# Reading a nanobody interface on a RES domain protein

## The target and its site

The target is a RES domain-containing protein from Alphaproteobacteria, and the sequence used may be only one domain of it. RES domains are best known as toxins that break down NAD⁺.

Target sequence: MMPPSRKPRDNDLIDALEASEKIIYDGRVWRVLRAGRDSLAGSRPQGRWDDGSFDVLYTAREADGALAEIYFHLMRGQPVFPSRMEFTLAEISLNLKRALKLADLAALDSLGVDTGNYGRAHFARRLTEYTRTQEIAETAHFLDFDGLIVPNARWDCDNVVIFTGRVGPEAISTIAEQSPVDWEAWKQRANFP

The binder is a nanobody, numbered here sequentially along its chain rather than by an antibody scheme.

Starting nanobody: QVQLVESGGGLVQAGGSLRLSCAASGFTLSAFKVGWYRQAPGKEREFVAAINDYGDKTYYADSVKGRFTISRDNAKNTVYLQMNSLKPEDTAVYYCAVLDPYDSPDSKDADYWGQGTQVTVSS

Predicted starting complex, target first:
């Protein structure tokens, strides 16, 4: 990344994250991705928890959490779900050695995140929220955390944001893939209208 | 049916301008990042520009920064690429593509494309 005019890091944030408990995450995570793609490939989407300066992989601790984030994102303003877009649900084994856990709104609020609209598709507040959450993620990456455990915006579970450049190949592997995702069957199981 | 249609290509002299359009039918573009890519004869398809779903962030390949502008009009379900100061090396078929929420703006894995529109820049 080469825009060199990046704002200096917030020293209070650095101190708060350095004081935070580093946890081990050893378990399963799920992600939804387009069919045929590598389920372990990181990207720089500039989402809630990445500023585009490092590779991430967005996952959820429950399959329904991963499905809900993609489903509700894509159904925004859509009269019909685009059936030609096929997705895969991937189940991944993950071992993080130095994860930062911010798994409730109180923890996020204490770090200056605007939690009143967390996960809502309200564009003005989303931009304000993402500025701070991206700053938190960049600072955690700078401090050598290998991932974040944060609330899922669409489901009652945690997300695990993996800093893929901090994770060796022995710590992450695909267990299973289910393709294509049957969105109508999922909606019925998840009891959506 | 569900499709993307690029338009606005043509023959233009070096230094000239063209405006490309990418219109979606059968689905709503506002949920997606949209990217423009191009492919010259004998070369691989390359990233040109992208715009996020709200239109507040734009991304450009170094080769087009300052000359090309991507924009979107969600009311018309359309994304545009304004191309100014065109050069012969801009000659290519231009494609628009829909990008998923977790794709990088310059993703090499874009796989939902229009049919393309030819841009030819003569010297």
């Amino acid at each position: 990344m080469m825009p060199p005019s990046r704002k200096p890091r917030d020293n209070d944030l650095i101190d708060a994250l350095e004081a935070s408990e580093k946890i081990i995450y050893d378990g399963r995570v799920w992600r939804v991705l387009r069919a045929g793609r590598d389920s372990l490939a990181g990207s720089r989407p500039q989402g809630r928890w990445d500023d585009g300066s490092f590779d991430v992989l967005y996952t959820a601790r429950e399959a329904d959490g991963a499905l809900a984030e993609i489903y509700f994102h894509l159904m925004r303003g859509q009269p019909v779900f685009p059936s030609r877009m096929e997705f895969t649900l991937a189940e991944i084994s993950l071992n993080l050695k130095r994860a930062l856990k911010l798994a409730d709104l109180a923890a996020l609020d204490s770090l200056g995140v605007d939690t009143g609209n967390y996960g809502r598709a309200h564009f003005a507040r989303r931009l304000t929220e993402y500025t701070r959450t991206q700053e938190i993620a960049e600072t955690a990456h700078f401090l050598d955390f290998d991932g974040l455990i944060v609330p899922n915006a669409r489901w009652d579970c945690d997300n695990v944001v993996i800093f893929t450049g901090r994770v060796g190949p022995e710590a992450i592997s695909t267990i299973a893939e289910q393709s294509p995702v049957d969105w109508e069957a999922w909606k019925q199981r998840a009891n959506f209208p | 049916q569900v499709q993307l249609v690029e338009s606005g290509g043509g023959l233009v002299q070096a230094g000239g301008s063209l405006r490309l359009s990418c219109a979606a039918s059968g689905f709503t573009l506002s949920a997606f990042k949209v990217g423009w890519y191009r492919q010259a004869p004998g070369k691989e398809r390359e990233f040109v520009a992208a715009i996020n779903d709200y239109g507040d962030k734009t991304y450009y390949a170094d080769s087009v920064k300052g000359r090309f502008t991507i924009s979107r009009d969600n009311a018309k379900n359309t994304v545009y690429l304004q191309m100014n100061s065109l050069k012969p090396e801009d000659t290519a078929v231009y494609y628009c593509a829909v990008l998923d929420p977790y794709d990088s703006p310059d993703s090499k894995d874009a796989d939902y494309w229009g049919q393309g529109t030819q841009v030819t820049v003569s010297s």

The starting nanobody sits where two target helices, one around His73 and one around Arg126, meet a strand carrying Arg34 and the loops near Pro45 and Gln78. The surface mixes arginines with greasy patches such as Ile70, Leu74 and Met85. Structures and outcomes alike are computed, not measured, so "better" and "worse" below are predictions about binding. Each trial is compared with the baseline, the best design so far.

## CDR1 and CDR2 at the Arg76 loop and the helices

Trial 1 makes two substitutions, Phe27Thr in CDR1 and Tyr54Trp in CDR2. Phe27 only grazes target Gln78, while Tyr54 hydrogen-bonds to Arg76 and lies against Phe123 and Arg126. Predicted effect on affinity of Phe27Thr with Tyr54Trp: detrimental. The baseline stays. Trp54 now rests on Arg76 and Arg125, and Thr27 grazes Pro82. Binder residues Ser30 and Asp53 gain contacts with Arg76. The tyrosine's hydrogen bond is gone, which may contribute, but the pair cannot be separated.

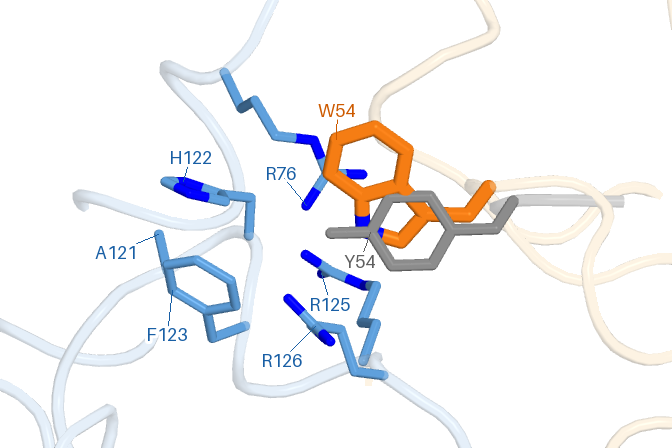
Close-up of Tyr54Trp, with target residues including Arg76, Phe123, Arg125 and Arg126. Each close-up shows one of several predicted models, with close polar atoms joined by dashes; the text follows the consensus of the predictions, so the two can differ.

Trial 2 combines Ala31Gly and Lys33Ala in CDR1 with Lys108Arg in CDR3. Ala31 makes a backbone hydrogen bond to His73 and touches Leu74; the Lys33 side chain hydrogen-bonds to the backbone of Pro45; Lys108 has no lasting contact. A quick pass on the trio: it is predicted to hurt binding badly, and the baseline stays. The model finds no placement firm enough to read new contacts from. Alanine cannot replace the lysine's side-chain hydrogen bond, a plausible part of the loss.

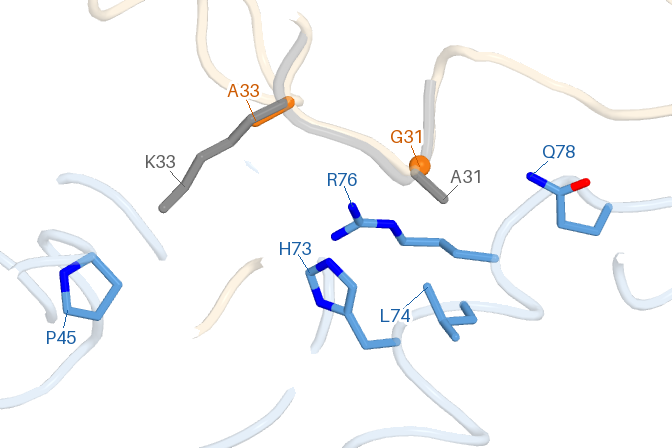
Close-up of Ala31Gly and Lys33Ala laid onto the earlier design's pose, with target residues including Pro45, His73 and Leu74.

Trial 3 brings Thr28Pro in CDR1, Asp53Asn in CDR2 and Tyr112His in CDR3. Thr28 hydrogen-bonds to the backbone of Gly77 and, through its own backbone, to Gln78. Asp53 forms salt bridges with Arg76 and Arg126, and Tyr112 lies against Arg84 and Met85. The annotation for this set: probably a much worse binder. The baseline is kept. No reliable pose emerges. Asparagine carries no charge to pair with the arginines, which may play a part, though the three changes are not separated.

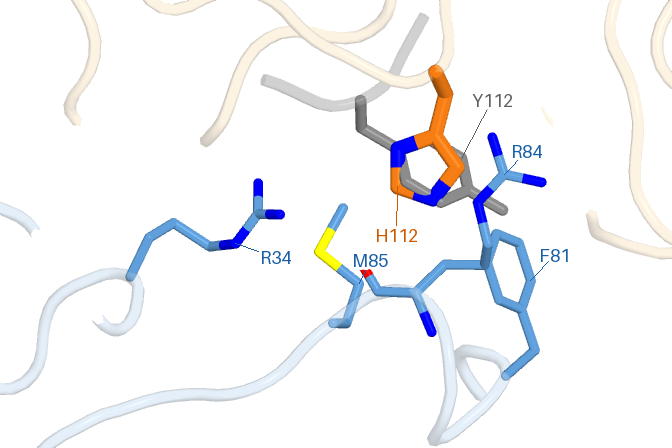
Close-up of Tyr112His, with target residues Arg34, Phe81, Arg84 and Met85.

Trial 4 pairs Tyr54Trp with Gly55Tyr, neighbours in CDR2. Tyr54 has the contacts described in trial 1; Gly55 has no steady one. Together, Tyr54Trp and Gly55Tyr are predicted to improve binding, plainly, and the pair becomes the baseline. Trp54 settles against Gly47, His73 and Tyr130. Tyr55 reaches Leu127 and Tyr130 and hydrogen-bonds to Gln134. Asp53 gives up its arginine salt bridges for a hydrogen bond to His73. The likeliest gain is a large aromatic side chain where glycine offered none, but neither substitution is tested alone here.

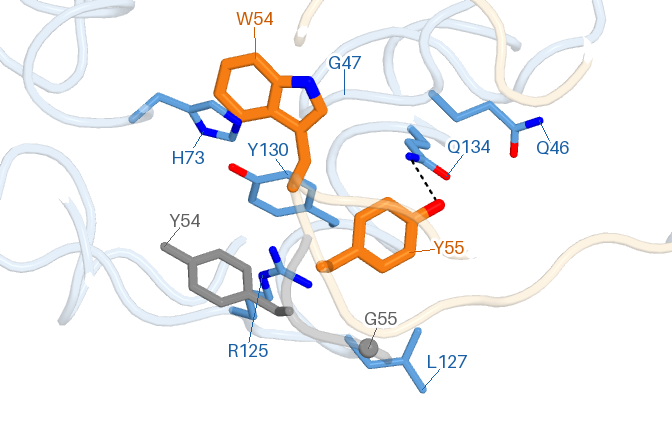
Close-up of Tyr54Trp and Gly55Tyr, the old binder laid onto the new pose, with target residues including His73, Leu127, Tyr130 and Gln134.

## CDR3 at the Pro45 loop and the Arg34 strand

Trial 5 is a single substitution, Pro105Arg in CDR3. Pro105 lightly brushes Arg44, Pro45 and Gln46. Predicted effect on affinity of Pro105Arg: strongly detrimental. The baseline stays. The pose is too uncertain to show where Arg105 goes. Placing a positive charge near Arg44 may be unfavorable, although the proline's slight contacts do not explain so large a drop.

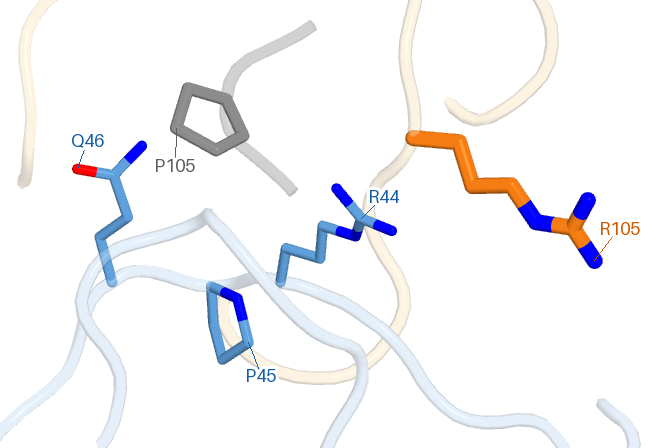
Close-up of Pro105Arg laid onto the earlier design's pose, with target residues Arg44, Pro45 and Gln46.

Trial 6 joins Phe32Asn in CDR1 to Asp100Thr and Tyr102Ala in CDR3. Phe32 nestles against Leu74, Pro82 and Met85. Asp100 forms salt bridges with Arg34 and Arg37. Tyr102 makes a backbone hydrogen bond to Ser43 and covers Tyr58 and Ile70. A quick pass on this set: it seems, by prediction, to hurt binding severely. The baseline stays, and the new interface cannot be read with confidence. Losing two aromatic side chains from greasy surface probably matters, but the set does not show which change costs most.

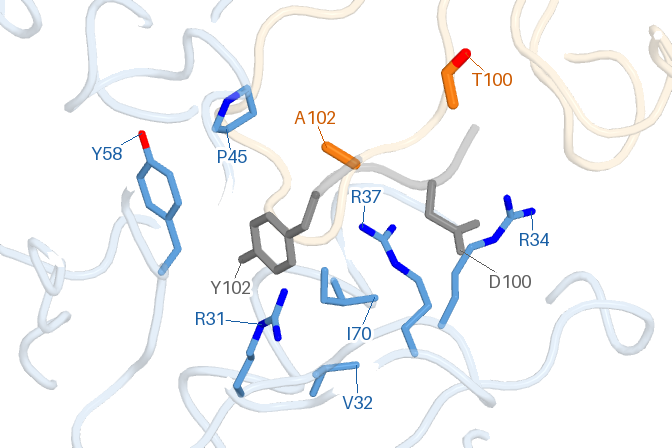
Close-up of Tyr102Ala and Asp100Thr, with target residues including Arg34, Arg37, Tyr58 and Ile70.

## CDR2 and CDR3 along the two helices

Trial 7 tests Tyr55Arg alone. In the baseline, Tyr55 lies on Leu127 and Tyr130 and hydrogen-bonds to Gln134. The annotation for Tyr55Arg: probably a much worse binder. The baseline stays. Arg55 keeps only Leu127, and Trp54 leaves Gly47 and His73 for Gln134. Asn52 gains a hydrogen bond to Gln46, and Trp113 a backbone one to Arg84. The likely cost is the loss of an aromatic side chain suited to this helix.

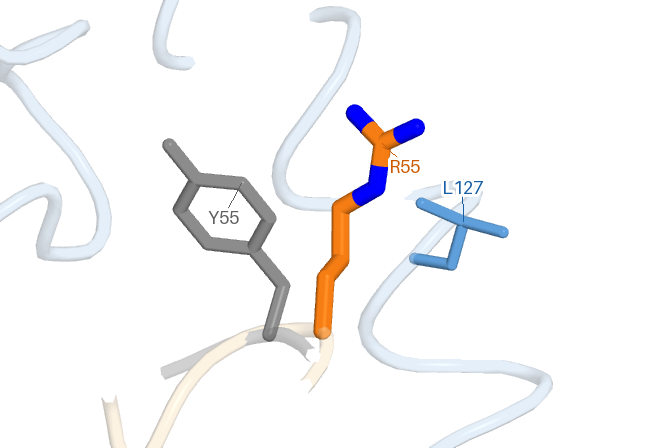
Close-up of Tyr55Arg, the old binder laid onto the new pose, with target residue Leu127.

Trial 8 is Pro101Val in CDR3. Pro101 sits against Ile70, His73 and Leu74 on the first helix. Pro101Val is predicted to weaken binding, so the baseline stays. Val101 touches only His73. Lys33 loses its hydrogen bond to the Pro45 backbone, while Tyr102 gains contact with Arg31. Reduced nonpolar contact with the helix is a reasonable explanation.

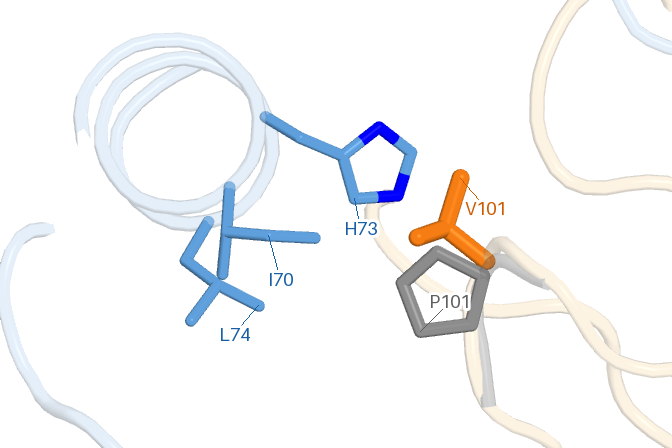
Close-up of Pro101Val, with target residues Ile70, His73 and Leu74.

Trial 9 combines Gly26Asn in CDR1, Asp53Ile in CDR2 and Pro101His in CDR3. Gly26 skims Val80, Asp53 hydrogen-bonds to His73, and Pro101 has the helix contacts just described. Predicted effect on affinity of the three together: strongly detrimental. The baseline stays, with no dependable pose for the variant. Isoleucine's side chain cannot hydrogen-bond to His73, one possible factor among three changes.

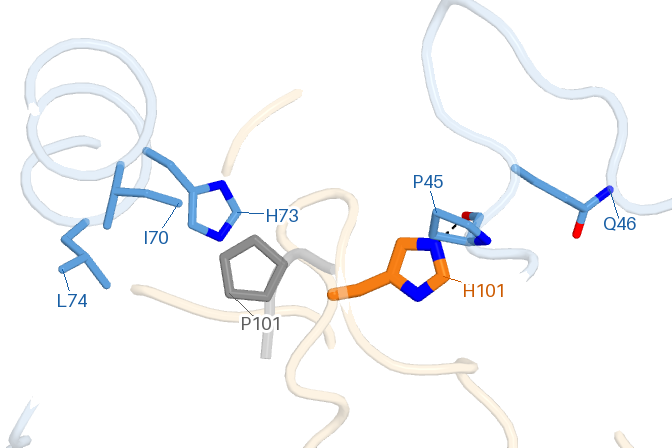
Close-up of Pro101His, with target residues including Ile70, His73 and Leu74.

Trial 10 takes Ala31Arg in CDR1 with Asp111Phe and Tyr112Phe in CDR3. Ala31 makes its backbone hydrogen bond to His73 and touches Leu74; Asp111 forms salt bridges with Arg34 and Arg37; Tyr112 lies on Met85. A quick pass on the set: it seems binding-neutral in the prediction, and the baseline stays. Arg31 keeps the old contacts and adds a hydrogen bond to the Arg76 backbone. Phe111 rests on Arg34, Met85 and Phe87, and Phe112 on Phe81, Arg84 and Met85. Asp109 gains a salt bridge with Arg34, which may offset the lost aspartate.

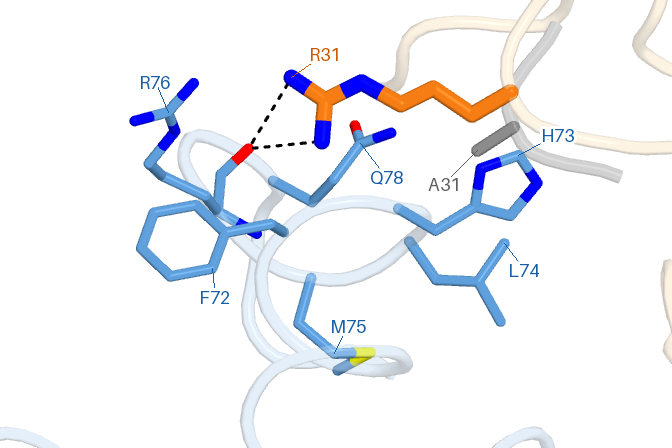
Close-up of Ala31Arg, with target residues including His73, Leu74 and Arg76.

Trial 11 returns to Pro101, still against Ile70, His73 and Leu74, with Pro101Ile. The annotation for this substitution: probably a neutral change. The baseline stays. Ile101 holds Ile70 and His73 but not Leu74. Hydrogen bonds from Lys33 to the Pro45 backbone and from Asp53 to His73 disappear. Keeping nonpolar contact with Ile70 may help isoleucine hold its ground here.

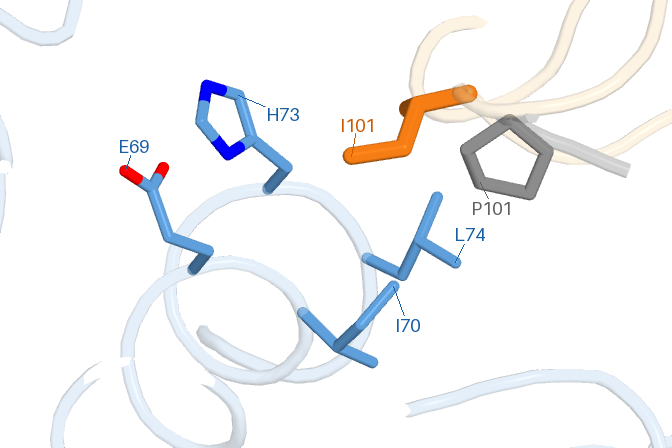
Close-up of Pro101Ile, with target residues Glu69, Ile70, His73 and Leu74.

Trial 12 puts Tyr55Thr in CDR2 together with Pro105Arg in CDR3. Tyr55 has its contacts with Leu127, Tyr130 and Gln134; Pro105 only brushes the Pro45 loop. The pair is predicted to weaken binding greatly. The baseline stays, and the pose is unreliable. Pro105Arg alone already gives a large predicted loss, so this trial says little about threonine at 55.

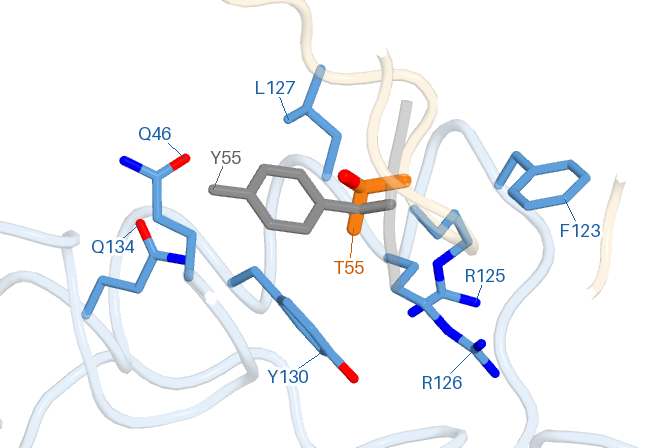
Close-up of Tyr55Thr, with target residues including Leu127, Tyr130 and Gln134.

## CDR3 over Arg34 and Met85

Trial 13 isolates Asp100Thr. Asp100 forms salt bridges with Arg34 and Arg37. Predicted effect on affinity of Asp100Thr: none expected. The baseline stays. Thr100 lies against Arg34 and Phe87, and Thr28 gains a hydrogen bond to Gln78. Other nearby aspartates may still satisfy the arginines.

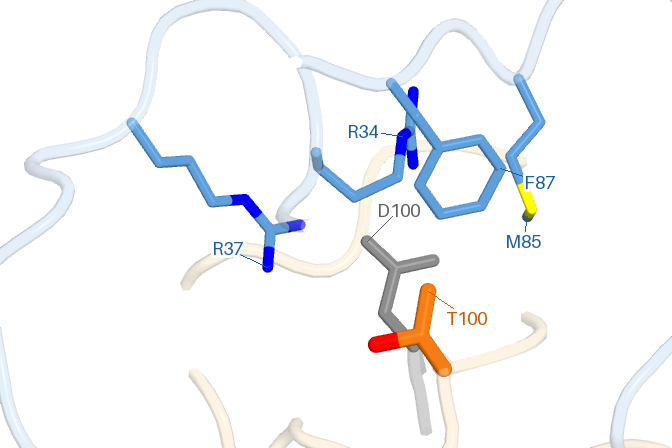
Close-up of Asp100Thr, with target residues Arg34, Arg37, Met85 and Phe87.

Trial 14 isolates Asp111Ile. Asp111 also forms salt bridges with Arg34 and Arg37. A quick pass on Asp111Ile: it seems to help binding, by a plain predicted margin, and it joins the baseline. Ile111 rests on Arg34 and Met85. Asp109 trades its backbone hydrogen bond to Arg37 for a salt bridge with it, while Ser104 drops its contact with Arg44. A nonpolar side chain probably suits Met85 better than a charged one.

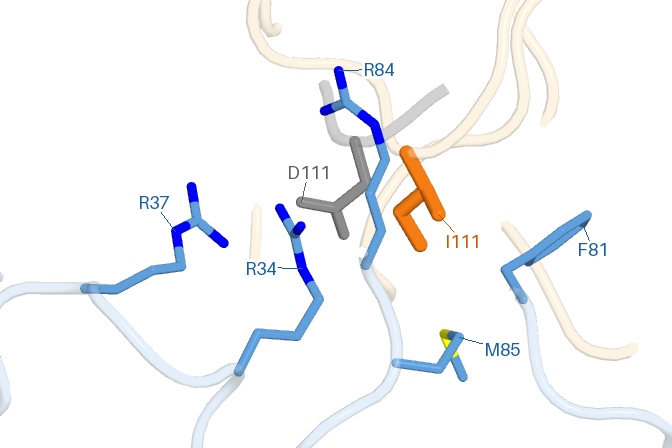
Close-up of Asp111Ile, with target residues including Arg34, Arg37 and Met85.

## All three loops around His73 and Tyr58

Trial 15 combines Ser30His in CDR1, Tyr59Val in CDR2 and Pro101Val in CDR3. Ser30 has no steady contact, Tyr59 hydrogen-bonds to Gln46 and lies on it, and Pro101 now touches only His73. The annotation for the three: probably a better binder, plainly so, and they enter the baseline. His30 reaches Phe123, Val59 just skims Gln46, and Val101 keeps His73. Trp54 gains Phe123 and a hydrogen bond to the His73 backbone. The new aromatic contact at Phe123 may help, but no single substitution can take the credit; Pro101Val alone does worse on the earlier baseline.

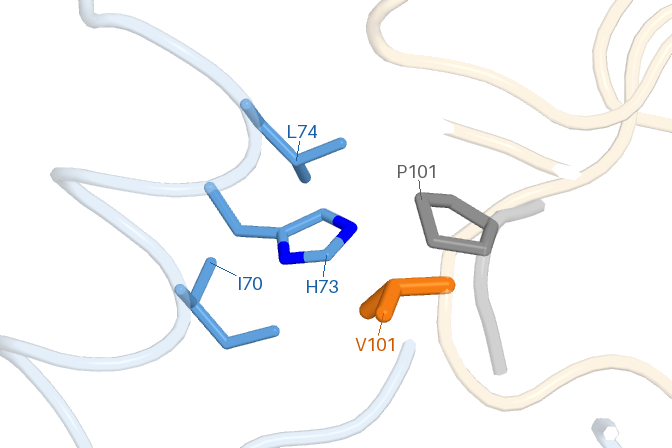
Close-up of Pro101Val, with target residues Ile70, His73 and Leu74.

Trial 16 changes adjacent CDR3 residues, Tyr102Lys and Asp103Gly. Tyr102 covers Tyr58 and Ile70 and makes its backbone hydrogen bond to Ser43; Asp103 forms salt bridges with Arg34 and Arg37. Together they are predicted to weaken binding greatly. The baseline stays, and no trustworthy pose appears. Exchanging a negative charge for none, and adding a positive one, is likely a poor fit beside arginines.

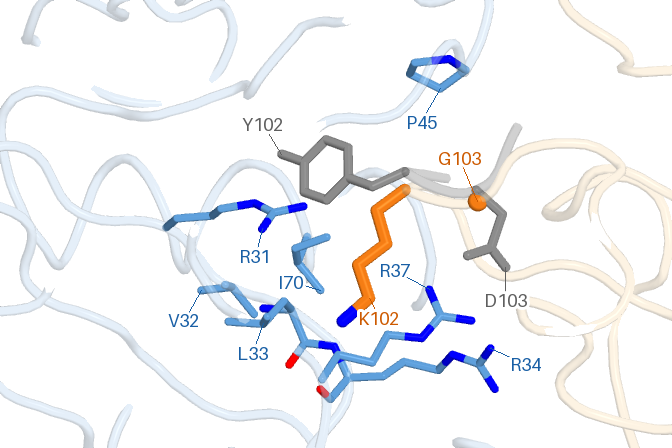
Close-up of Tyr102Lys and Asp103Gly laid onto the earlier design's pose, with target residues including Arg34, Arg37 and Ile70.

Trial 17 joins Lys33Tyr in CDR1 to Val101Ile and Tyr102Arg in CDR3. Lys33 hydrogen-bonds to the Pro45 backbone and lies on Pro45, Val101 touches His73, and Tyr102 has the contacts just given. Predicted effect on affinity of this set: detrimental. The baseline stays. Tyr33 keeps the hydrogen bond, and Ile101 keeps His73. Arg102 gains a salt bridge with Glu69 but loses Ile70. Contacts from His30 to Phe123 and Asp53 to His73 also vanish, so the added salt bridge may not repay what is lost.

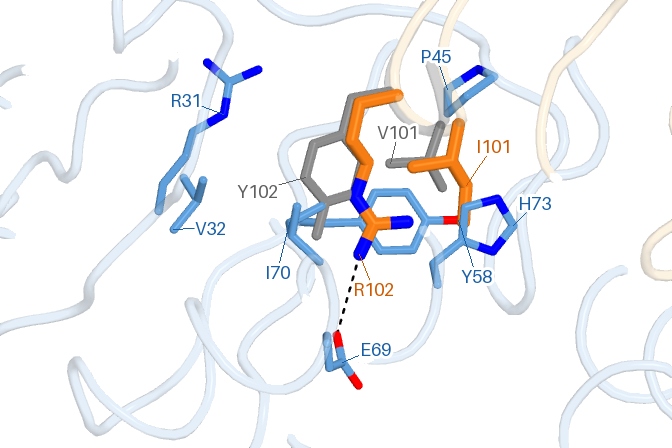
Close-up of Tyr102Arg and Val101Ile, with target residues including Tyr58, Glu69, Ile70 and His73.

The best design is therefore the one from trial 15, predicted to be a far better binder than the starting nanobody.

Best design: QVQLVESGGGLVQAGGSLRLSCAASGFTLHAFKVGWYRQAPGKEREFVAAINDWYDKTVYADSVKGRFTISRDNAKNTVYLQMNSLKPEDTAVYYCAVLDVYDSPDSKDAIYWGQGTQVTVSS

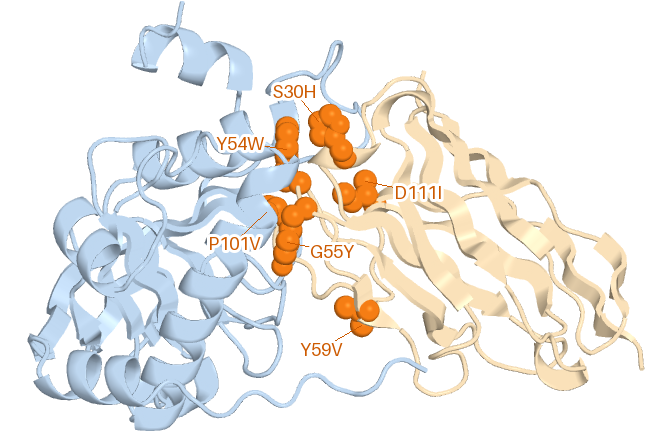
The whole final complex, target in pale blue and binder in pale orange, with side chains that differ from the start as orange spheres.

## What this target wants from a binder

The predictions favor an aromatic CDR2 tip. Tyr55, on Leu127 and Tyr130, is the clearest case, since arginine there fails alone. Trp54 fits beside it, but its own share is unresolved. Asp53 is best left to pair with His73; its replacements fail only in combinations.

In CDR3, Tyr102 belongs over Tyr58 and Ile70, and Asp103 and Asp109 facing Arg34 and Arg37, although none of these is tested alone. Asp100 tolerates threonine, so not every acid is essential. Position 111 favors isoleucine against Met85. Position 101 accepts proline or isoleucine, while valine depends on its surroundings. Arginine at 105 is the clearest thing to avoid.

In CDR1, Lys33 at the Pro45 backbone and Phe32 on Leu74 and Met85 look worth keeping, and His30 near Phe123 is promising but unproven. Overall, the predictions favor aromatic and nonpolar side chains on the helices and Met85, acids facing the arginines, and caution with any new positive charge.